# A nanobody against the strands and loops of GroES

This site on co-chaperonin GroES, from an uncultured virus, mixes small aliphatic side chains and exposed backbone with many charged residues. A binder must strip water from those polar groups and offer something in return. Here the binder is a nanobody (VHH) of 125 residues.

Target sequence: MKEIIPLGDKVVIKPIEETETQYGNIVVPDLGKEKPSMGEVVAAGKGRLSEYGKFIGTTVQVGDTVVVPNFGAQKVFVEGEEYLVCREQDIMCVIKETKQEDDK

Starting nanobody: QVQLVESGGGSVQAGGSLRLSCAASGQTSSIYEMGWFRQAPGKEREGVAALNLNSGRRYYADSVKGRFTVSLDNAKNTVYLQMNSLKPEDTALYYCAARVRVERGGAEIPGPEYWGQGTQVTVSA

Computed backbone of the complex, before any changes:
């Protein structure tokens, strides 16, 4: 089928419905008229060149769960499926399961 | 390339338990999700459980929630499916699957899916 290949530092995100996401005590705030979206990274550009010619690589990976604001991400529909495309710098955070330290 | 080998299938009476294993080998660092699917005779293959290796998020089909648990042993690159309170309708050929990431055109994107050959689970009434 069709692939979305992001350029530069762009990241493609498949939205996750918030009602099925549970990460312990982590709550994504509802600010009334702006609600951050959660999603899974489904493609990530490898990076961009700075104005000084230095390569700045992206750090998110395919499979990461991320939070983005609703503003600043472009909605794209491919074959009836909704995706969000934004720059990596527009991603608010990556949600990861933290390994508990159990040294005794 | 990634190879997946399932084990742990067998026959059990209703109410019993089984633990399936799926060992991954090859280029396992590219795997970002592993999961279990099943196919009963005359039915379409359906997803059972999955584990996202990046986020730790676990997914379950409604028909198995509360009875099945997916887990990972990172040291052995092995995903387990603990199946409790088994029912005759759980009888199926169970497949392990893995999703990998690859580089294409200067981007990281999903690569091909890899599948094991399956392990049979039979639950007697």

All structures and binding outcomes here are computed, and none is measured. Each variant is built on, and compared with, the best design so far, called the incumbent. Numbering is sequential along each chain rather than by an antibody scheme. Target residues are labelled as such, and all others belong to the nanobody.

## CDR2 and CDR3 along the target's backbone

The first variant combines p.Asn52Arg, p.Arg101Ser and p.Ala107Val. In CDR2, Asn52 hydrogen-bonds to the backbone of target Gly63. In CDR3, Arg101 lies against target Gln61 and Val62, bonding to the latter's backbone, and Ala107 rests on target Pro6. Predicted affinity falls sharply relative to the starting design. No reliable pose emerges, so the cause remains open.

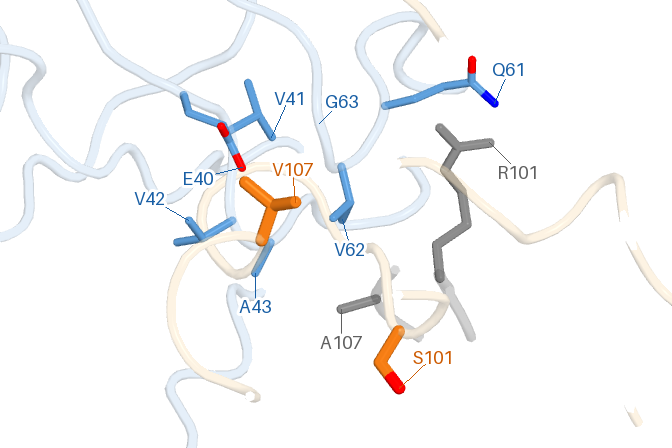
Mutations p.Ala107Val and p.Arg101Ser are overlaid on the earlier pose, with old side chains gray, new ones orange and target residues, including Gln61 and Val62, blue. These views use one predicted model apiece and draw its polar contacts as dashes; the description keeps to bonds found in a majority of the models.

Next come p.Ala107Ser and p.Glu108Tyr. Ala107 touches target Pro6, while Glu108 pairs backbone to backbone with target Ala44, contacts target Gln61 and Val62, and bonds to the latter's backbone. The modeled complex suggests that the pair loosens binding. Its placement is too uncertain to blame either mutation.

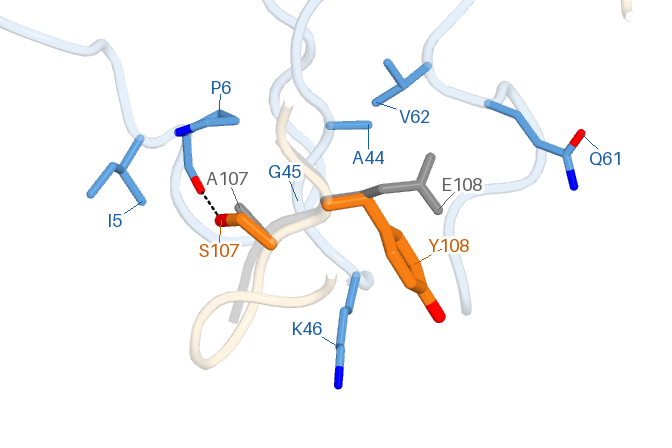
Mutations p.Glu108Tyr and p.Ala107Ser appear with target Pro6, Ala44, Lys46 and Val62.

Mutations p.Ser55Glu and p.Ile109His alter both loops. Ser55 shares a backbone hydrogen bond with target Glu97, and Ile109 grazes target Glu3, Ile4, Val42, Ala43 and Val62. Grafting them onto the incumbent is predicted to loosen its grip greatly. No dependable pose results, though an acid near target Glu97 or a polar ring in a mostly aliphatic patch could be costly.

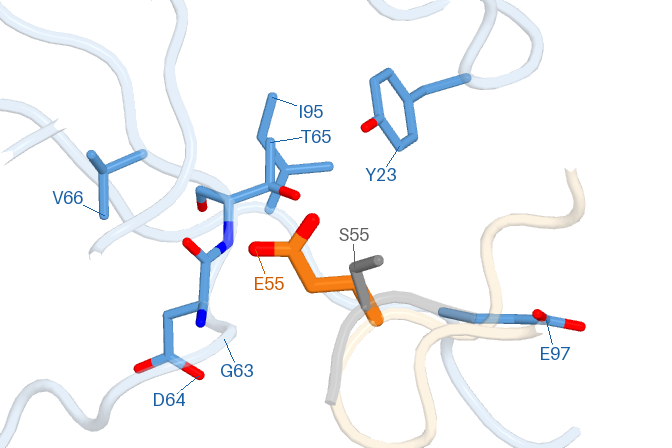
Mutation p.Ser55Glu is overlaid on the earlier pose near target Asp64, Thr65 and Glu97.

Another variant carries p.Glu103Asp, p.Ala107Ser and p.Glu113Tyr in CDR3. Glu103 leans on target Lys46, Ala107 touches target Pro6, and Glu113 has no lasting partner. In the prediction, it seems to bind less strongly than the incumbent. Its contacts are unresolved. The recurring p.Ala107Ser is a suspect, but is not tested alone.

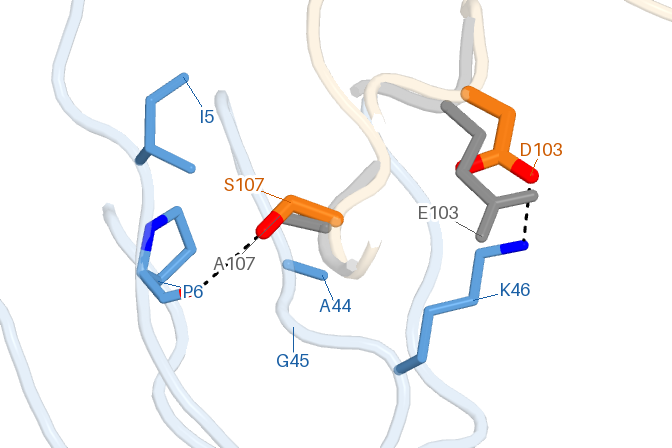
Mutations p.Ala107Ser and p.Glu103Asp appear with target Ile5, Pro6 and Lys46.

Mutations p.Arg101Ser and p.Glu108Tyr return, now with p.Pro110Ala. Arg101 and Glu108 both engage target Gln61 and Val62, and Pro110 sits on target Val42. By computation, this variant should bind more tightly, and it becomes the incumbent.

Ser101 touches target Val62, and Tyr108 keeps the backbone pairing while lying against target Lys46. Ala110 still contacts target Val42 and adds a backbone hydrogen bond to it, as Ile109 settles against target Glu3 and Ala43. Alanine has the amide hydrogen that proline lacks, which may explain why the other mutations fare better in this company, although no variant isolates the effect.

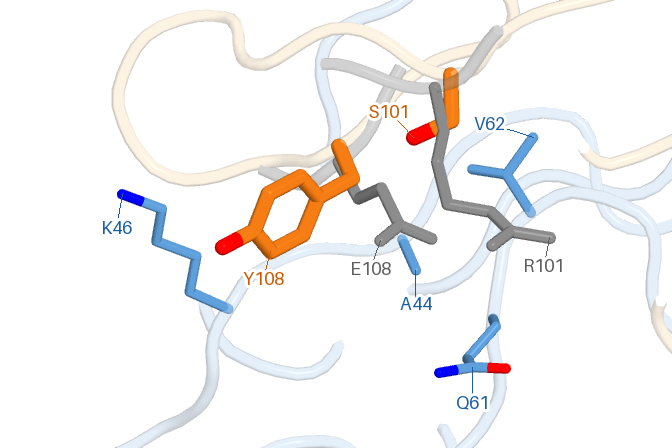
Mutations p.Glu108Tyr and p.Arg101Ser appear with target Ala44, Lys46, Gln61 and Val62.

## The rim of the interface

Mutations p.Val102Ile and p.Glu113Tyr replace CDR3 residues that make no consistent contact with the target. Introducing them is expected to raise binding, and both are carried forward. Neither new side chain holds onto the target either. Elsewhere, Arg58 in CDR2 gains contact with target Gln100 and a salt bridge to target Asp103, and framework Leu72 pairs with the backbone of target Lys104. The benefit may be indirect, since local contacts do not explain it.

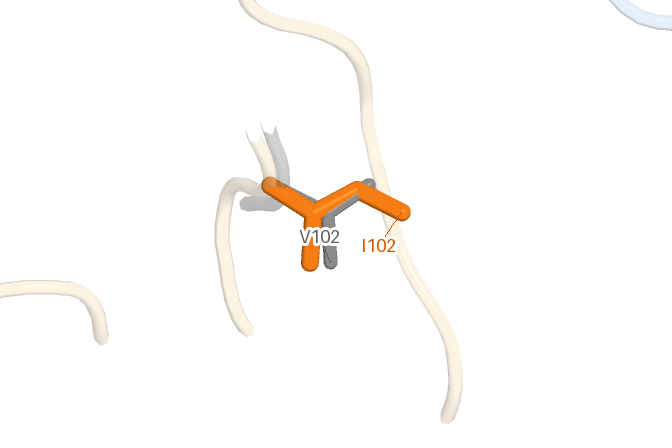
Mutation p.Val102Ile is shown with no target residue near enough to draw.

Mutations p.Tyr32Trp, p.Arg57Lys and p.Gly106Ala span all three CDRs. Tyr32 covers target Val62 and Gly63, Arg57 touches target Ile16, and Gly106 pairs with the backbone of target Lys46. For this variant, modeled affinity falls relative to the incumbent. Trp32 and Ala106 preserve their contacts, but Lys57 finds no steady partner and Arg58 releases the target's C-terminal tail. Weaker CDR2 anchoring is a plausible cause.

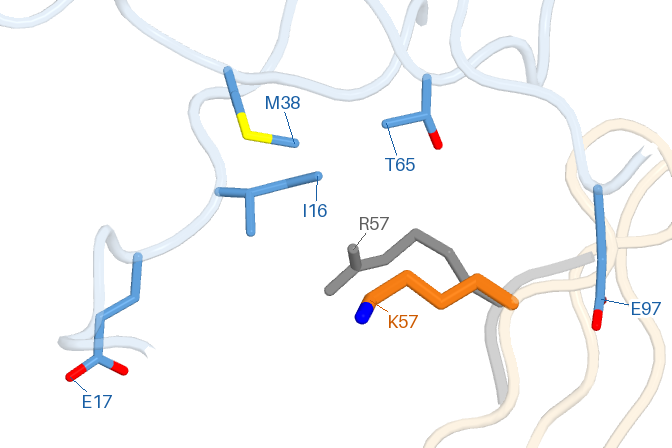
Mutation p.Arg57Lys appears with target Ile16, Thr65 and Glu97.

## Around target Lys46 and Asp64

The next set is p.Asn54Asp, p.Gly105Asp and p.Tyr108Thr. Asn54 hydrogen-bonds with target Val62 and Lys96, while Gly105 and Tyr108 both engage target Lys46. The modeled complex suggests much looser binding than the incumbent's. Asp54 sits near target Asp64, Asp105 touches target Ile5, and Thr108 trades target Lys46 for target Val62. Contacts with the tail also go. Repulsion between the neighboring aspartates probably contributes.

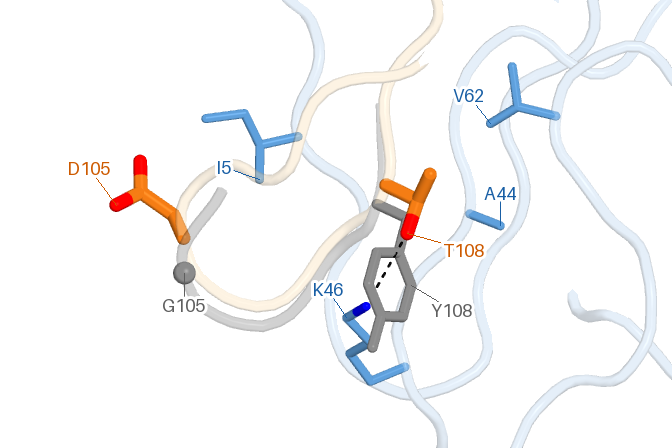
Mutations p.Tyr108Thr and p.Gly105Asp appear with target Ile5, Ala44, Lys46 and Val62.

Mutations p.Asn52Thr, p.Ser55Thr and p.Gly106His change residues bonded to the backbones of target Gly63, Glu97 and Lys46, respectively. Grafting them on leaves the predicted grip about unchanged, and the incumbent stays. Thr52 touches target Gly63 without the hydrogen bond, and Thr55 adds contact with target Asp64, Ile95 and Lys96. The bonds at positions 55 and 106 survive, presumably because they use only main-chain atoms.

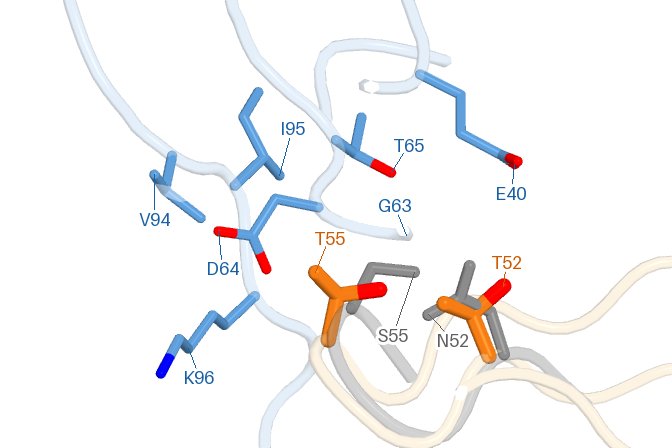
Mutations p.Ser55Thr and p.Asn52Thr appear with target Gly63, Asp64, Ile95 and Lys96.

Mutations p.Ala107Ser and p.Tyr108Glu replace the side chains resting on target Pro6 and Lys46. As modeled, this variant seems to bind far less strongly than the incumbent. Ser107 bonds to the backbone of target Pro6 and Glu108 resumes its original contacts, but Glu103 loses a salt bridge to target Lys46. The new hydrogen bonds may not repay the cost of dehydrating these polar groups.

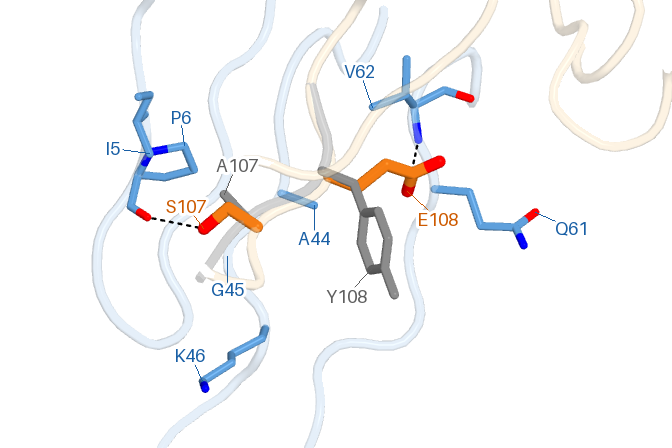
Mutations p.Tyr108Glu and p.Ala107Ser appear with target Pro6, Lys46, Gln61 and Val62.

Another variant joins p.Asn54Val, p.Arg57Asn and p.Glu103Gly. Asn54 bonds with target Val62 and Lys96, Arg57 touches target Ile16, and Glu103 forms the salt bridge with target Lys46. By prediction, it should bind about as well as the incumbent, which is retained. Val54 nestles against target Gln61, Gly63 and Asp64, Asn57 bonds to target Thr65, and Gly103 has no stable contact. The salt bridge appears either dispensable or offset by these gains.

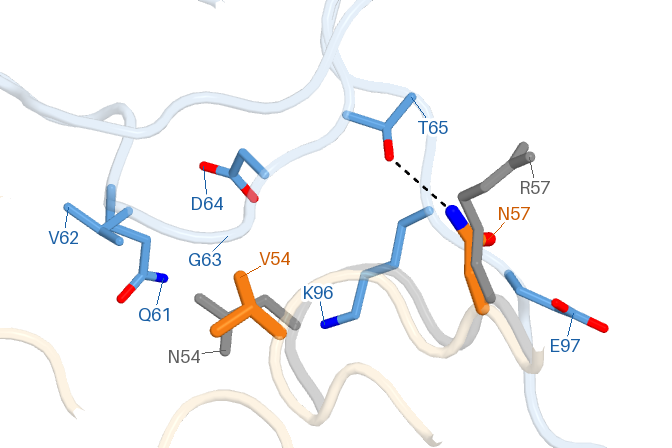
Mutations p.Asn54Val and p.Arg57Asn appear with target Gln61, Gly63, Asp64 and Thr65.

Mutations p.Glu103Arg and p.Ile109Val affect that same bridge and the isoleucine lying against target Glu3 and Ala43. Introducing them is expected to lower binding substantially. Arg103 puts positive charge beside target Lys46, the shorter Val109 retains only target Ala43, and Arg58 and Leu72 let go of the tail. Since the bridge can be lost without evident harm, repulsion or reduced packing is the likelier cause.

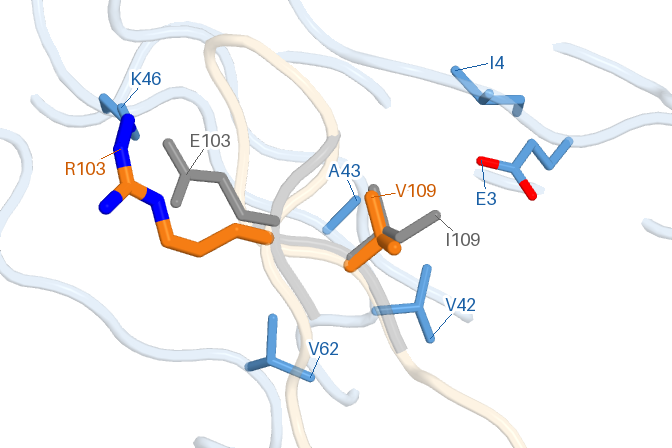
Mutations p.Ile109Val and p.Glu103Arg appear with target Glu3, Ala43 and Lys46.

## Position 108 and the neighboring loops

Mutations p.Arg58Lys and p.Tyr108Leu come together. Arg58 holds target Gln100 and Asp103, and Tyr108 lies along target Lys46. Computed affinity falls steeply relative to the incumbent. Leu108 keeps the tyrosine's partners, but Lys58 only brushes target Glu101 and Asp102, and the framework loses target Lys104. Lysine may be a poor substitute for arginine's broad guanidinium group here, though the leucine could also matter.

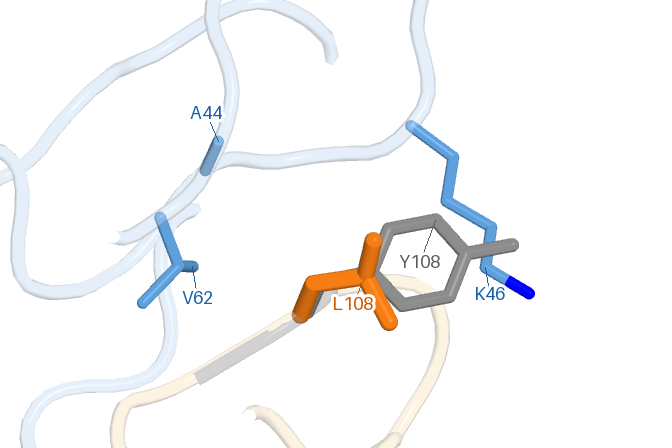
Mutation p.Tyr108Leu appears with target Ala44, Lys46 and Val62.

Next are p.Tyr32Phe, p.Asn54Asp and p.Tyr108Lys. Tyr32 covers target Val62 and Gly63, Asn54 bonds with target Val62 and Lys96, and Tyr108 engages target Ala44 and Lys46. Modeling suggests that the set loosens binding considerably. No trustworthy pose is available, but Asp54 may again be repelled by target Asp64.

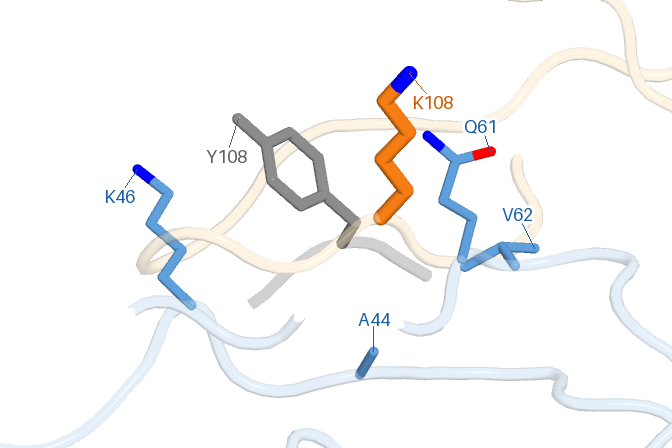
Mutation p.Tyr108Lys is overlaid on the earlier pose near target Ala44, Lys46 and Val62.

Mutations p.Ser101Thr and p.Tyr108Arg replace side chains touching target Val62 and Lys46, respectively. Grafting them on improves the predicted grip, and this variant becomes the incumbent. Thr101 stays on target Val62. Arg108 keeps the pairing with target Ala44 and hydrogen-bonds to the backbones of target Thr58 and Val60, as well as to that threonine's side chain. Asn54 gains a bond to target Gln61, while Glu103 and Gly106 release target Lys46. Arginine's reach and multiple donors plausibly suit this loop's oxygens, although Thr101 may share the credit.

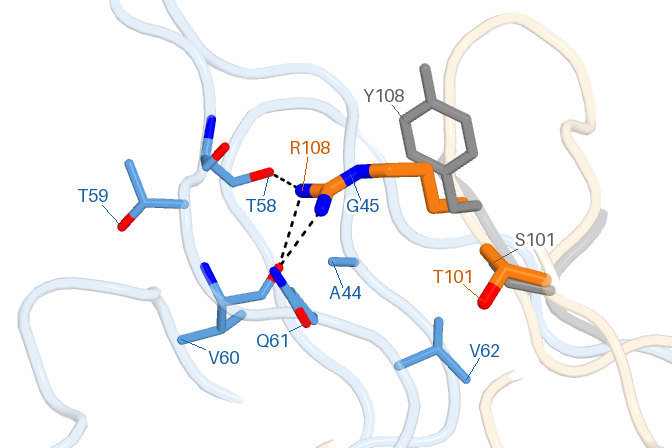
Mutations p.Tyr108Arg and p.Ser101Thr appear with target Ala44, Thr58, Val60 and Val62.

## CDR2 at target Gly63

Mutations p.Asn52Tyr and p.Thr101Met enlarge residues that contact target Gly63 and Val62, respectively. In the prediction, this variant seems to bind much less strongly than the incumbent. Met101 keeps its partner, but Tyr52 gives up the hydrogen bond to target Gly63 and lies against target Glu40. The ring may be too large for the asparagine's place.

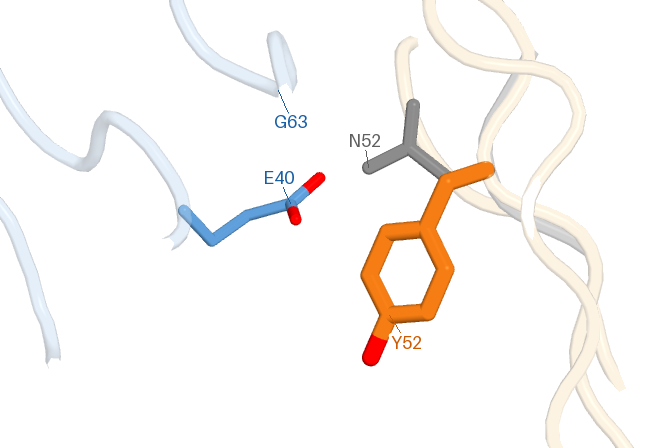
Mutation p.Asn52Tyr appears with target Glu40 and Gly63.

Another combination is p.Asn52Asp, p.Ser55Thr and p.Gly105Ile. Asn52 and Ser55 bond to the backbones of target Gly63 and Glu97, and Gly105 skims target Lys46. By computation, it should bind far less tightly than the incumbent. Its pose is uncertain. Because Thr55 is tolerated in an earlier variant, suspicion falls on the added charge near an acidic surface or on the loss of a flexible glycine.

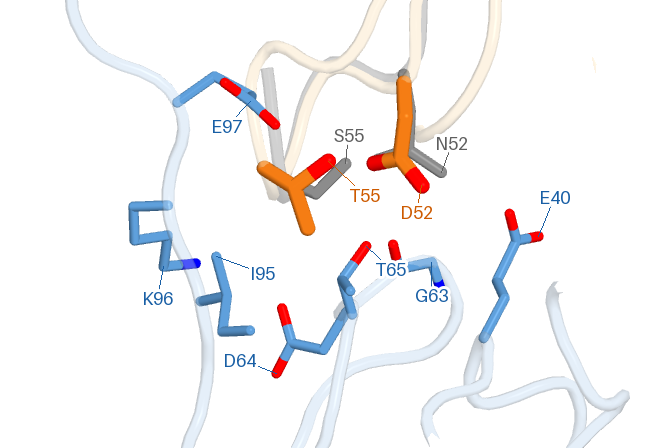
Mutations p.Ser55Thr and p.Asn52Asp are overlaid on the earlier pose near target Glu40, Gly63, Asp64 and Glu97.

## CDR3 beside target Val42 to Ala44

Mutations p.Ile109Trp and p.Ala110Val add bulk where Ile109 meets target Glu3 and Ala43 and where Ala110 pairs with target Val42. Introducing them is predicted to lower binding severely. The complex cannot be placed with confidence, but larger side chains could hold the paired backbones apart.

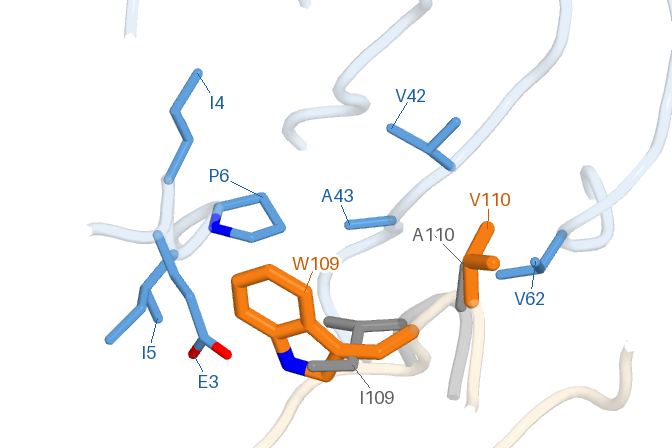
Mutations p.Ile109Trp and p.Ala110Val appear with target Glu3, Val42 and Ala43.

Mutations p.Arg58Lys, p.Ala107Thr and p.Arg108Phe are combined. Arg58 holds the target's tail, Ala107 touches target Pro6, and Arg108 bonds with target Ala44, Thr58 and Val60. For this variant, predicted affinity falls far below the incumbent's. No clear pose emerges, though phenylalanine cannot supply arginine's side-chain hydrogen bonds, and Lys58 again accompanies a large loss.

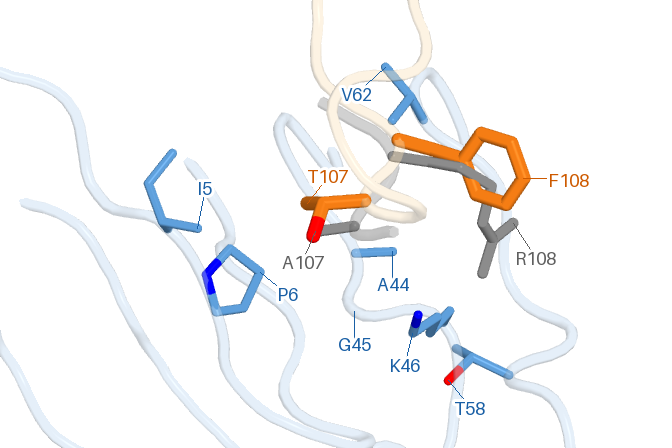
Mutations p.Arg108Phe and p.Ala107Thr appear with target Pro6, Ala44 and Thr58.

## The whole interface

The best design is the incumbent established by p.Ser101Thr and p.Tyr108Arg. Relative to the start, it carries p.Arg101Thr, p.Val102Ile, p.Glu108Arg, p.Pro110Ala and p.Glu113Tyr, all in CDR3. It is predicted to bind far better than the starting nanobody, with moderate confidence in the modeled interface.

Final nanobody: QVQLVESGGGSVQAGGSLRLSCAASGQTSSIYEMGWFRQAPGKEREGVAALNLNSGRRYYADSVKGRFTVSLDNAKNTVYLQMNSLKPEDTALYYCAARVTIERGGARIAGPYYWGQGTQVTVSA

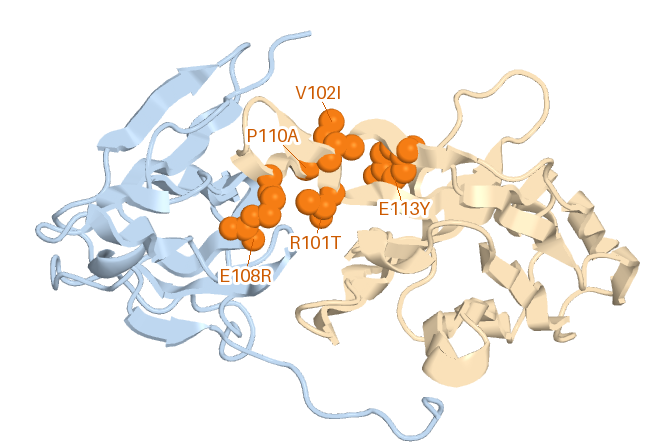
The final complex shows the target in pale blue and the nanobody in pale orange, with side chains that differ from the start as orange spheres.

The predictions favor a CDR3 whose backbone pairs with target Val42 and Ala44. That means alanine at 110, isoleucine at 109, alanine at 107 against target Pro6, and arginine at 108 reaching target Thr58 and Val60. A small residue at 101 and Tyr32 cover target Val62. Ile102 and Tyr113 are favored together, for reasons that remain unclear.

In CDR2, the predictions favor compact, neutral residues at 52 and 54, serine or threonine at 55 for pairing with target Glu97, and arginines at 57 and 58 for salt bridges to target Glu18 and Asp103. Because the mutations come in groups, each preference is an inference. With that caution, the predictions argue against acids at 52, 54 or 55, bulk at 52, 109 or 110, hydroxyl groups at 107, positive charge at 103, and lysine in place of either of those CDR2 arginines.